The target is large ribosomal subunit protein bL25 from Burkholderia mallei.

Target sequence: MKVVAFERQQQGTGASRRLRNAGKTTGIVYGGEAAPQMIELDHNALWHALKKEAFHSSILDLEVAGKSQRVLLRDVQYHPFRQLVLHVDFQRIDPKKKLHTKAPLHFLNAETSPAVKLSSAVVSHVVTEIEIECLPADLPEFLEVDLSKIEAGQSLHAKDIALPNGVALTAHVDAENPVIASATIPAGAVSDEAAAGEGETPAA

Starting nanobody, numbered sequentially rather than by an antibody scheme: QLQLVESGGGLVQAGGSMRLSCAASGTIDDYTMGWHRQAPGKQRELVAKIYFDLTRYDDSVKGRFTISRDNTKNTVYLQMNSLKVEDTAVYYCAAGRKGPTNFGYWGQGTQVTVSS

Predicted complex (target, then binder):
């Protein structure tokens, strides 16, 4: 994804209200060997880009004054009550250093699973993203989780994700191995029959 | 709908050099572009890939092959130096959105034969 920005000079910094009224958002580019660079961006273009999953999860081509650099979006500051982006932080990429980031999870094929087809189970997506580490060239926009074999009552965990070559879970995620998806039978189909069969009045 | 056409393959002696080209029918700026190869009786394997100026190479070709791209010409190149008989294969250009290993667009392939 390409992002066009302009350099902000220290002497040219007007009031934030003036930039907001002109439809601009402020930002900073940091990291690597170069000094931090203050930038400004078109607000509406940025607002629409921020709605895209890939803008948050992939390496971006940031052009400042015709000069391109590879960055990751690291922070977005939103107005608490208005649809306004107040500030954005971009971090420069070092091609030779592994990076840590959150990769979105895309869950596939639940509708063909035994849990759904045979048991009418509901599949819950417990988390929507997971922390990974990889070299920049290996960074995926998302990870796919194939649910085609999930059974009723089963849960999938972080280690069950089929990771692309060069991508690893971070040490913290690997150790915790959190649940990422589960298949449960609707309570009405199971709970009503269980309650009726037990007599409904367990003694204390 | 992206169409990829490879060129530049052929016969070369071991130790020689060859440059493959891959012309795309449209803009490749946001694609991960890759070169894959398939030797007779083997599975297709990734040789090199490029996203912007970020590159990765298979260990068997590091230092010998260089992937590059020219986005103004919608073209990807593979410069192959110090060729070995083991490099003999059909070479495929591929393009993909940054899903986890999916190259969704493939060329027809170009034969590279390295003779001793």
């Amino acid at each position: 994804m390409k992002v066009v920005a302009f350099e902000r000079q220290q002497q040219g910094t007007g009031a934030s209200r003036r930039l907001r009224n002109a439809g601009k958002t402020t930002g900073i580019v940091y990291g690597g060997e170069a000094a931090p660079q203050m930038i400004e961006l078109d607000h509406n273009a940025l607002w629409h880009a921020l709605k895209k999953e890939a803008f948050h999860s992939s390496i971006l081509d940031l052009e400042v004054a015709g000069k391109s650099q590879r960055v990751l979006l690291r922070d977005v500051q939103y107005h608490p009550f208005r649809q306004l982006v107040l500030h954005v932080d971009f971090q420069r990429i070092d091609p030779k250093k592994k990076l840590h980031t959150k990769a979105p999870l895309h869950f596939l094929n639940a509708e063909t699973s035994p849990a759904v087809k045979l048991s009418s189970a509901v599949v819950s997506h417990v988390v929507t993203e997971i922390e990974i580490e990889c070299l920049p060239a290996d960074l995926p926009e998302f990870l796919e989780v194939d649910l085609s074999k999930i059974e009723a009552g089963q849960s999938l965990h972080a280690k069950d994700i089929a990771l692309p070559n060069g991508v690893a879970l971070t040490a913290h995620v690997d150790a915790e191995n959190p649940v990422i998806a589960s298949a449960t039978i609707p309570a009405g189909a199971v709970s009503d029959e269980a309650a009726a069969g037990e007599g409904e009045t367990p003694a204390a | 709908q992206l169409q990829l056409v490879e060129s530049g393959g052929g016969l070369v002696q071991a130790g020689g050099s060859m440059r493959l080209s891959c012309a795309a029918s449209g803009t490749i700026d946001d694609y991960t572009m890759g070169w894959h190869r398939q030797a007779p009786g083997k599975q297709r394997e990734l040789v090199a890939k490029i996203y912007f100026d970020l590159t990765r190479y298979d260990d068997s070709v590091k230092g010998r092959f260089t992937i590059s791209r020219d986005n103004t010409k919608n073209t990807v190149y593979l410069q192959m130096n110090s060729l070995k008989v083991e490099d003999t294969a059909v070479y495929y250009c591929a393009a993909g959105r940054k899903g986890p290993t999916n190259f969704g667009y493939w060329g027809q392939g170009t034969q590279v034969t390295v003779s001793s």

All structures and binding effects described here are computed predictions, not measurements.

Problem. The binder's T101, in CDR3, rests against target P164. What does T101->Y do?

Solution. The modelled interaction is essentially unchanged, and the starting design remains the parent sequence. The mutant cannot be placed reliably on the target, so its contacts offer no explanation.

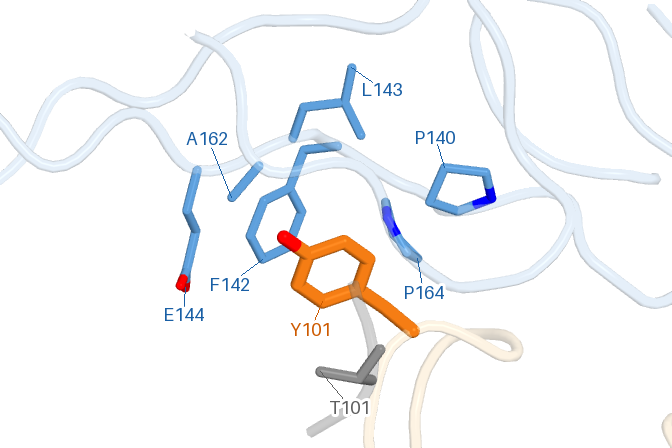
T101->Y, with the old side chain gray, the new one orange and target residues, including P140, F142, E144 and P164, blue. Dashes in these pictures mark polar contacts in a single prediction; the description keeps to bonds found in a majority of the models.

Problem. In CDR2, binder T55 only grazes target A137. How does T55->Y fare?

Solution. The modelled interaction gets stronger, and this mutant becomes the parent sequence. The tyrosine brushes target K96 and A137, while binder R56 stops packing against A137. The larger ring may cover a little more surface, but such light contacts do not clearly explain the gain.

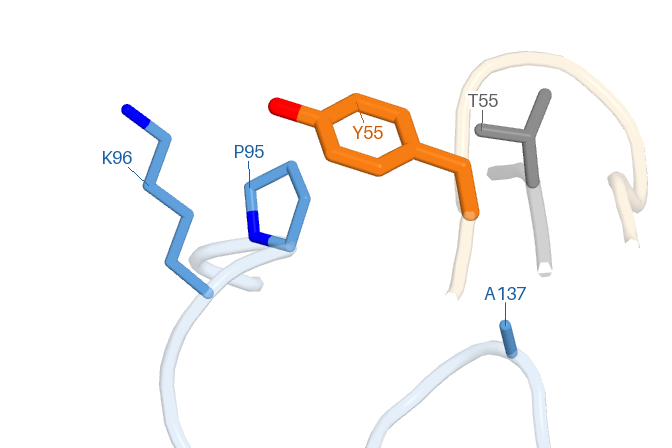
T55->Y beside target P95, K96 and A137.

Problem. With Y55 in place, binder T101 has no lasting contact with the target. What does T101->Y do in this background?

Solution. Again the modelled interaction holds level, and threonine stays. The tyrosine lies against target E144, which shows that an added contact need not improve a design.

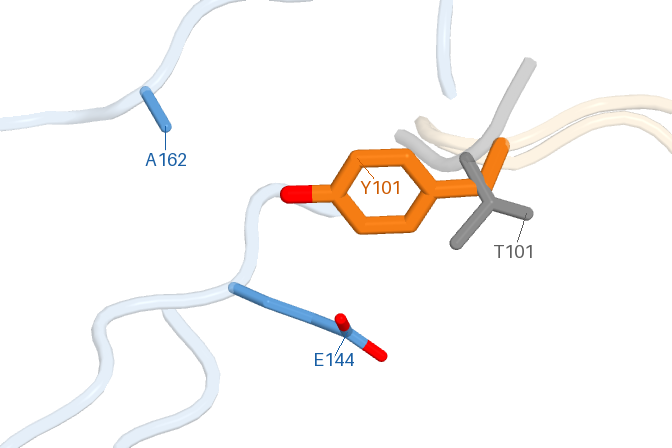
T101->Y with target E144 and A162.

Problem. Binder R56, in CDR2, packs against target D138 and forms a salt bridge with it. What follows from R56->P?

Solution. The modelled interaction becomes far weaker, so arginine is retained. No dependable bound arrangement emerges. Proline cannot pair with the carboxylate, and it also restricts the backbone and removes an amide hydrogen, so lost charge, altered shape or both could be responsible.

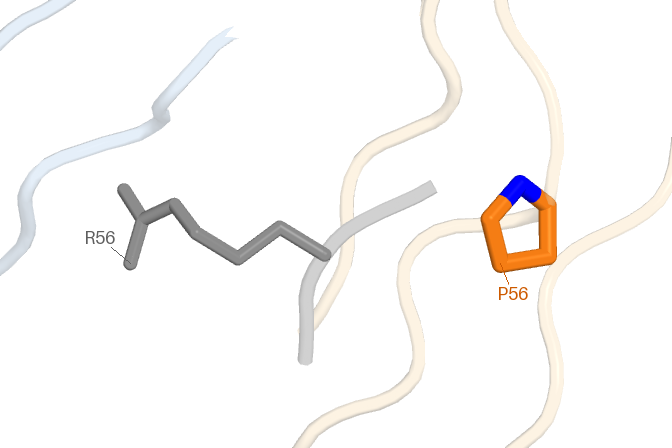
R56->P, with the old binder superimposed on the new pose.

Problem. The ring of binder F52, in CDR2, lies against target R70. What is the effect of F52->M?

Solution. Methionine strengthens the modelled interaction and joins Y55 in the parent sequence. It keeps the contact with target R70 and also reaches D61. Its flexible chain may settle against these strand residues more easily than phenylalanine does, though the extra contact is not necessarily the cause.

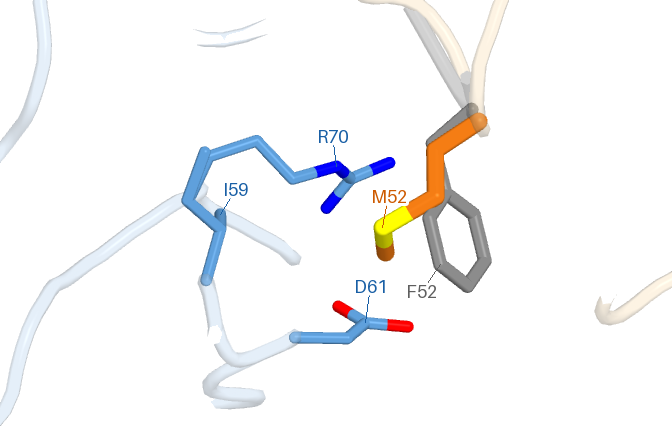
F52->M among target I59, D61 and R70.

Problem. In this parent sequence, binder T101 again touches target P164. How does T101->K compare?

Solution. The modelled interaction grows stronger, and K101 is carried forward. The lysine packs against target P140, and neighbouring contacts shift. Binder R97 gains a salt bridge to target E144, while binder G99 takes over from K98 in making a backbone hydrogen bond to target E141, against which K98 no longer packs. A positive charge plausibly suits this acidic stretch, and the benefit may come from the resettling of CDR3 as a whole.

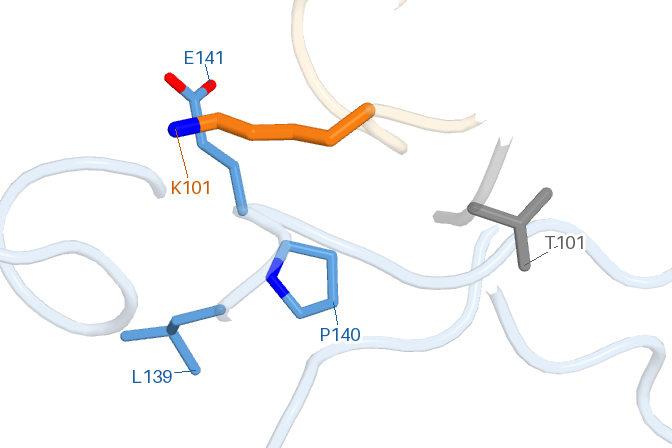
T101->K near target L139, P140 and E141, with the old binder superimposed on the new pose.

Problem. Binder G99 shares a backbone hydrogen bond with target E141. What happens with G99->S?

Solution. The modelled interaction weakens, and glycine stays. Serine only skims target F142, and the backbone bond disappears, along with the contacts of binder R97 and K101 with target E144 and P140. New packing by binder K49 and L54 does not compensate. The loop probably relies on glycine's small size or backbone freedom to lie close to the target.

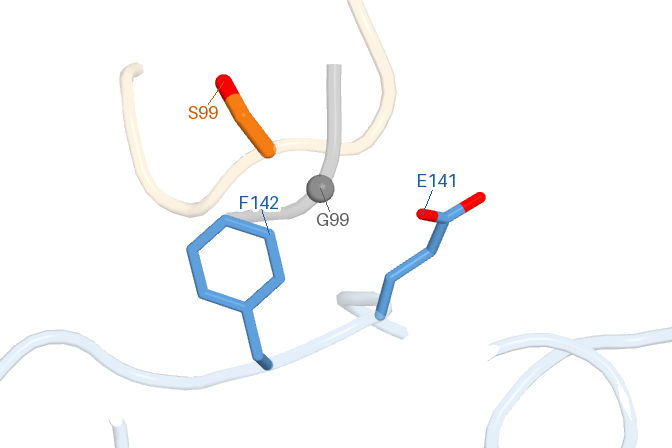
G99->S next to target E141 and F142.

Problem. Binder D53, in CDR2, makes a salt bridge with target R70. What does D53->Q do?

Solution. The result is a much weaker modelled interaction, and the mutation is dropped. The mutant's position on the target is uncertain. Glutamine is longer than aspartate and uncharged, so the likely cost is the loss of a well-placed negative partner for the arginine.

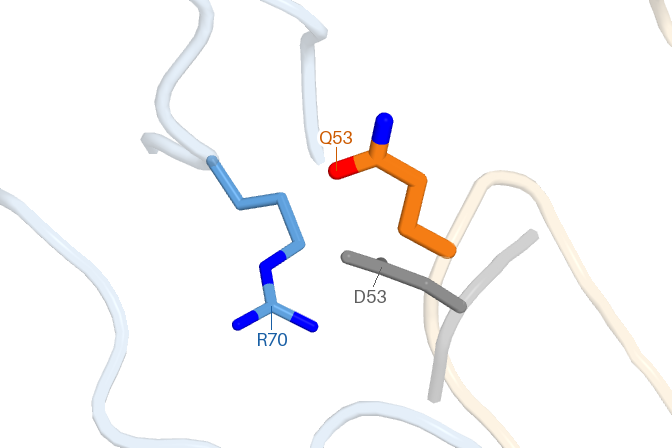
D53->Q with target R70.

Problem. Binder M52 sits against target D61 and R70. How does M52->Y compare?

Solution. The modelled interaction is about as strong as before, and methionine remains. Tyrosine packs against target R70 alone, while binder K49 picks up packing with target A137 and D138. Evidently a ring can be accommodated here, and touching D61 is not essential.

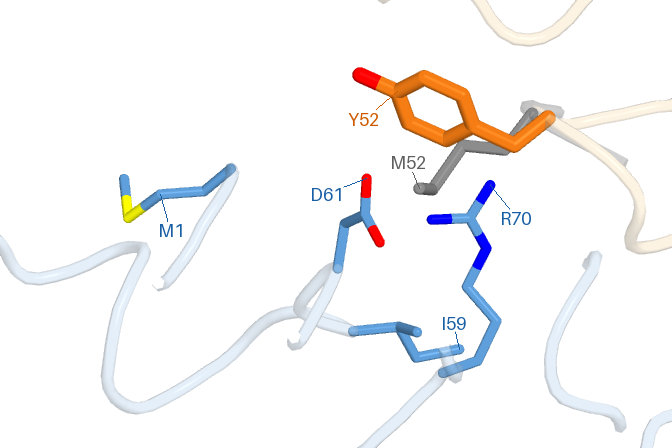
M52->Y among target M1, I59, D61 and R70.

Problem. In CDR3, binder R97 pairs its charge with target E144. What comes of R97->H?

Solution. Little changes in the modelled interaction, and the parent sequence keeps arginine. Histidine makes no persistent target contact. Binder N102 now meets target P164, and binder L54 trades target I93 for R70. These adjustments may offset the missing salt bridge, or the bridge may contribute little.

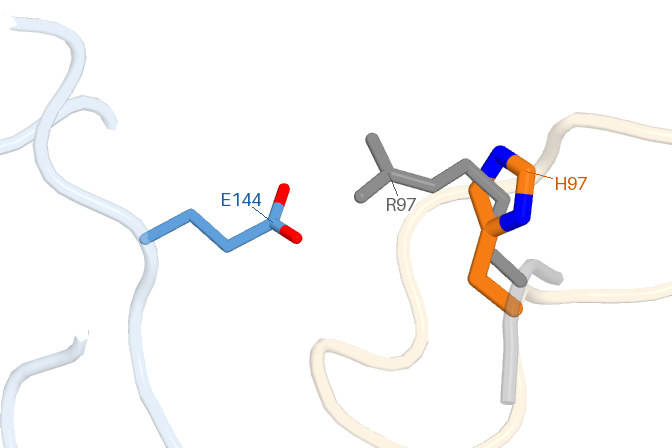
R97->H with target E144.

Problem. Starting from the same salt bridge between binder R97 and target E144, what does R97->Q do?

Solution. This time the modelled interaction gets weaker, and arginine stays. Like histidine, glutamine has no lasting contact, and binder L54 leaves target I93. Binder K101 gains packing with target L139, but the contact of binder N102 seen with histidine does not appear. Since both mutants lose the bridge, the difference may lie in how the rest of the loop adapts.

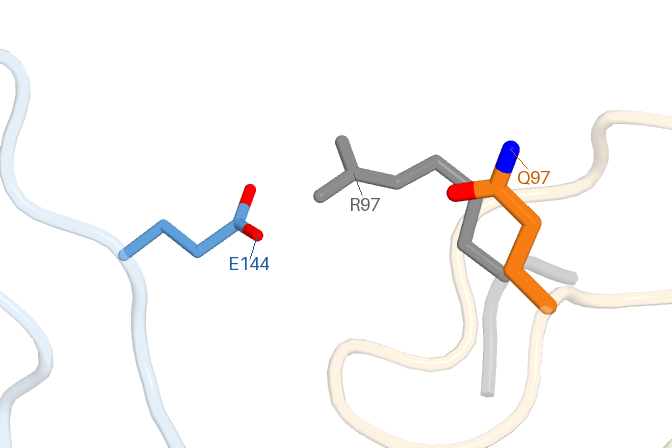
R97->Q with target E144.

Problem. Binder L54, in CDR2, nestles among target I59, I93, P95, P136 and A137. What is the effect of L54->F?

Solution. The modelled interaction stays about the same, so leucine is kept. Phenylalanine preserves those contacts and adds target R70, and binder M52 reaches target I59. This nonpolar patch seems to accept either hydrophobic side chain without rewarding extra bulk.

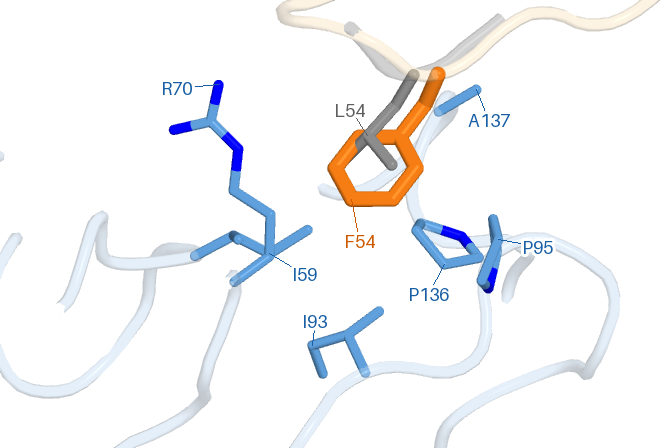
L54->F among target I59, R70, I93, P95, P136 and A137.

Problem. Binder P100, in CDR3, rests on target F142 and E144. How does P100->S fare?

Solution. The modelled interaction weakens sharply, and proline is retained. Serine makes only glancing contact with target P164. Binder R97 and G99 lose their bonds to target E144 and E141, although binder K98 finds hydrogen bonds to the backbone of target A137 and L139. Proline probably supplies both a nonpolar surface for F142 and a rigid turn that positions its neighbours.

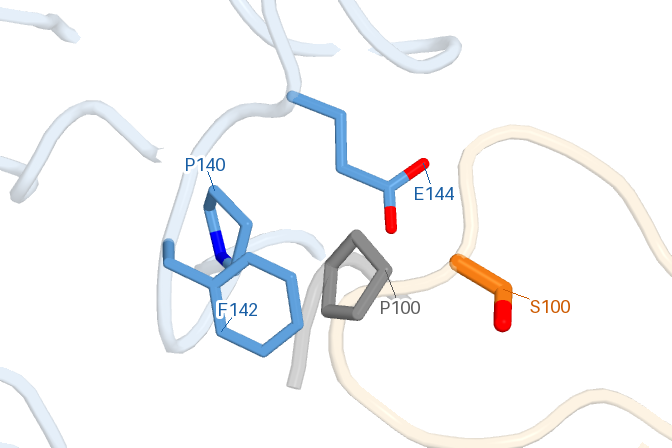
P100->S near target P140, F142 and E144.

Problem. Binder Y51, in CDR2, makes just a light contact with target A137. What happens with Y51->V?

Solution. A weaker modelled interaction results, and tyrosine stays. Valine touches target A137 just as lightly, but binder M52, L54 and R56 lose contacts with target R70, I93 and N165, respectively, despite some new packing elsewhere. The large ring may therefore work indirectly, by supporting the arrangement of CDR2.

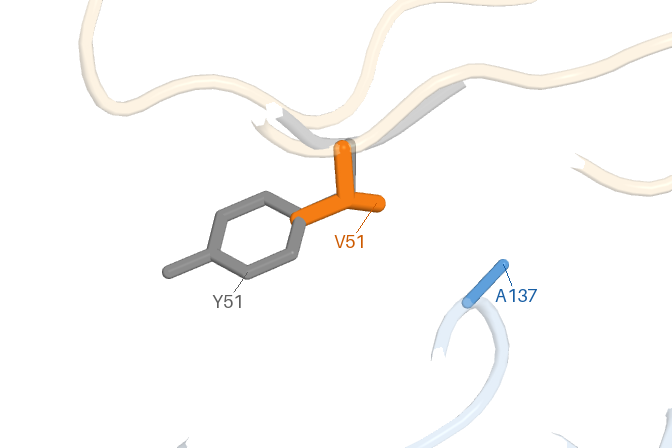
Y51->V beside target A137.

Problem. Binder M52 contacts target D61 and R70. What does M52->L do?

Solution. The modelled interaction barely moves, leaving the parent sequence as it is. Leucine packs against target R70 but not D61, and binder L54 loses target I59. As with tyrosine, an uncharged side chain lying against R70 appears able to stand in for methionine.

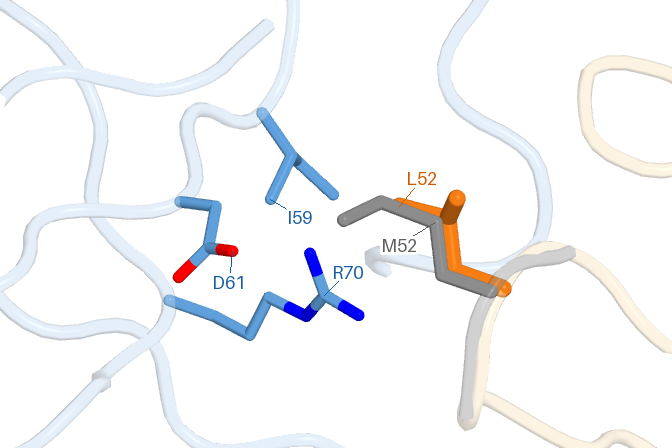
M52->L with target I59, D61 and R70.

Problem. Binder M52 lies against both acidic D61 and basic R70 of the target. What follows from M52->D?

Solution. The modelled interaction probably gets weaker, and methionine is kept. Aspartate packs against target R70 and forms a salt bridge with it, but binder L54 loses target I59 and I93. The lost hydrophobic packing, or repulsion from target D61 and binder D53, may outweigh the new charge pair.

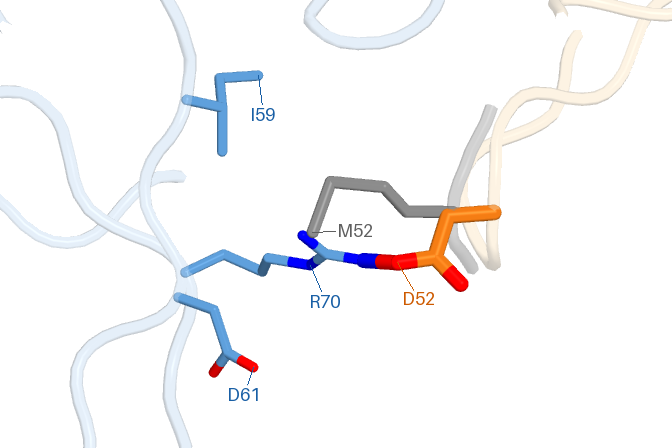
M52->D with target I59, D61 and R70.

The best design overall carries T55->Y/F52->M/T101->K. Its modelled interaction is far stronger than that of the starting nanobody, and its interface is predicted with moderate confidence.

Final sequence: QLQLVESGGGLVQAGGSMRLSCAASGTIDDYTMGWHRQAPGKQRELVAKIYMDLYRYDDSVKGRFTISRDNTKNTVYLQMNSLKVEDTAVYYCAAGRKGPKNFGYWGQGTQVTVSS

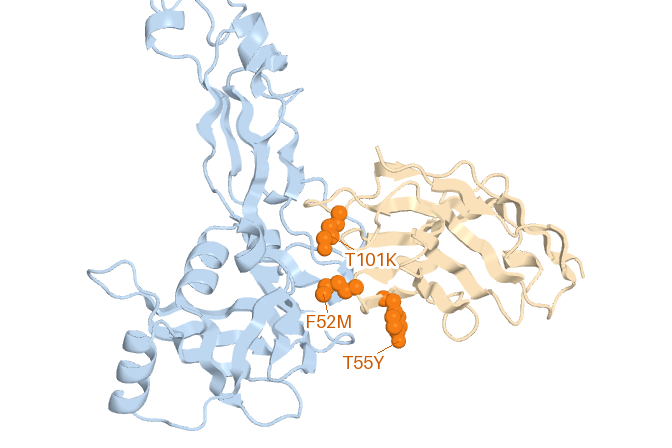
The final complex, with the target pale blue, the binder pale orange and the side chains that differ from the start as orange spheres.

Against this target, the predictions favor a CDR2 that sets charged partners around a hydrophobic centre. Binder D53 supplies a negative charge for target R70, binder K49 and R56 supply positive charges for target D138, and leucine or phenylalanine at binder position 54 covers the nonpolar patch. Methionine, leucine and tyrosine serve comparably at position 52, and tyrosine is favored at 51 and 55 despite little direct contact.

In CDR3, they favor G99 and P100 along the target's E141 to E144 stretch, lysine at 101 beside target P140, and arginine or histidine rather than glutamine at 97. They weigh most heavily against proline at binder position 56, glutamine at 53 and serine at 100. They also disfavor serine at 99, valine at 51 and probably aspartate at 52, where a new salt bridge comes with a loss of neighbouring packing.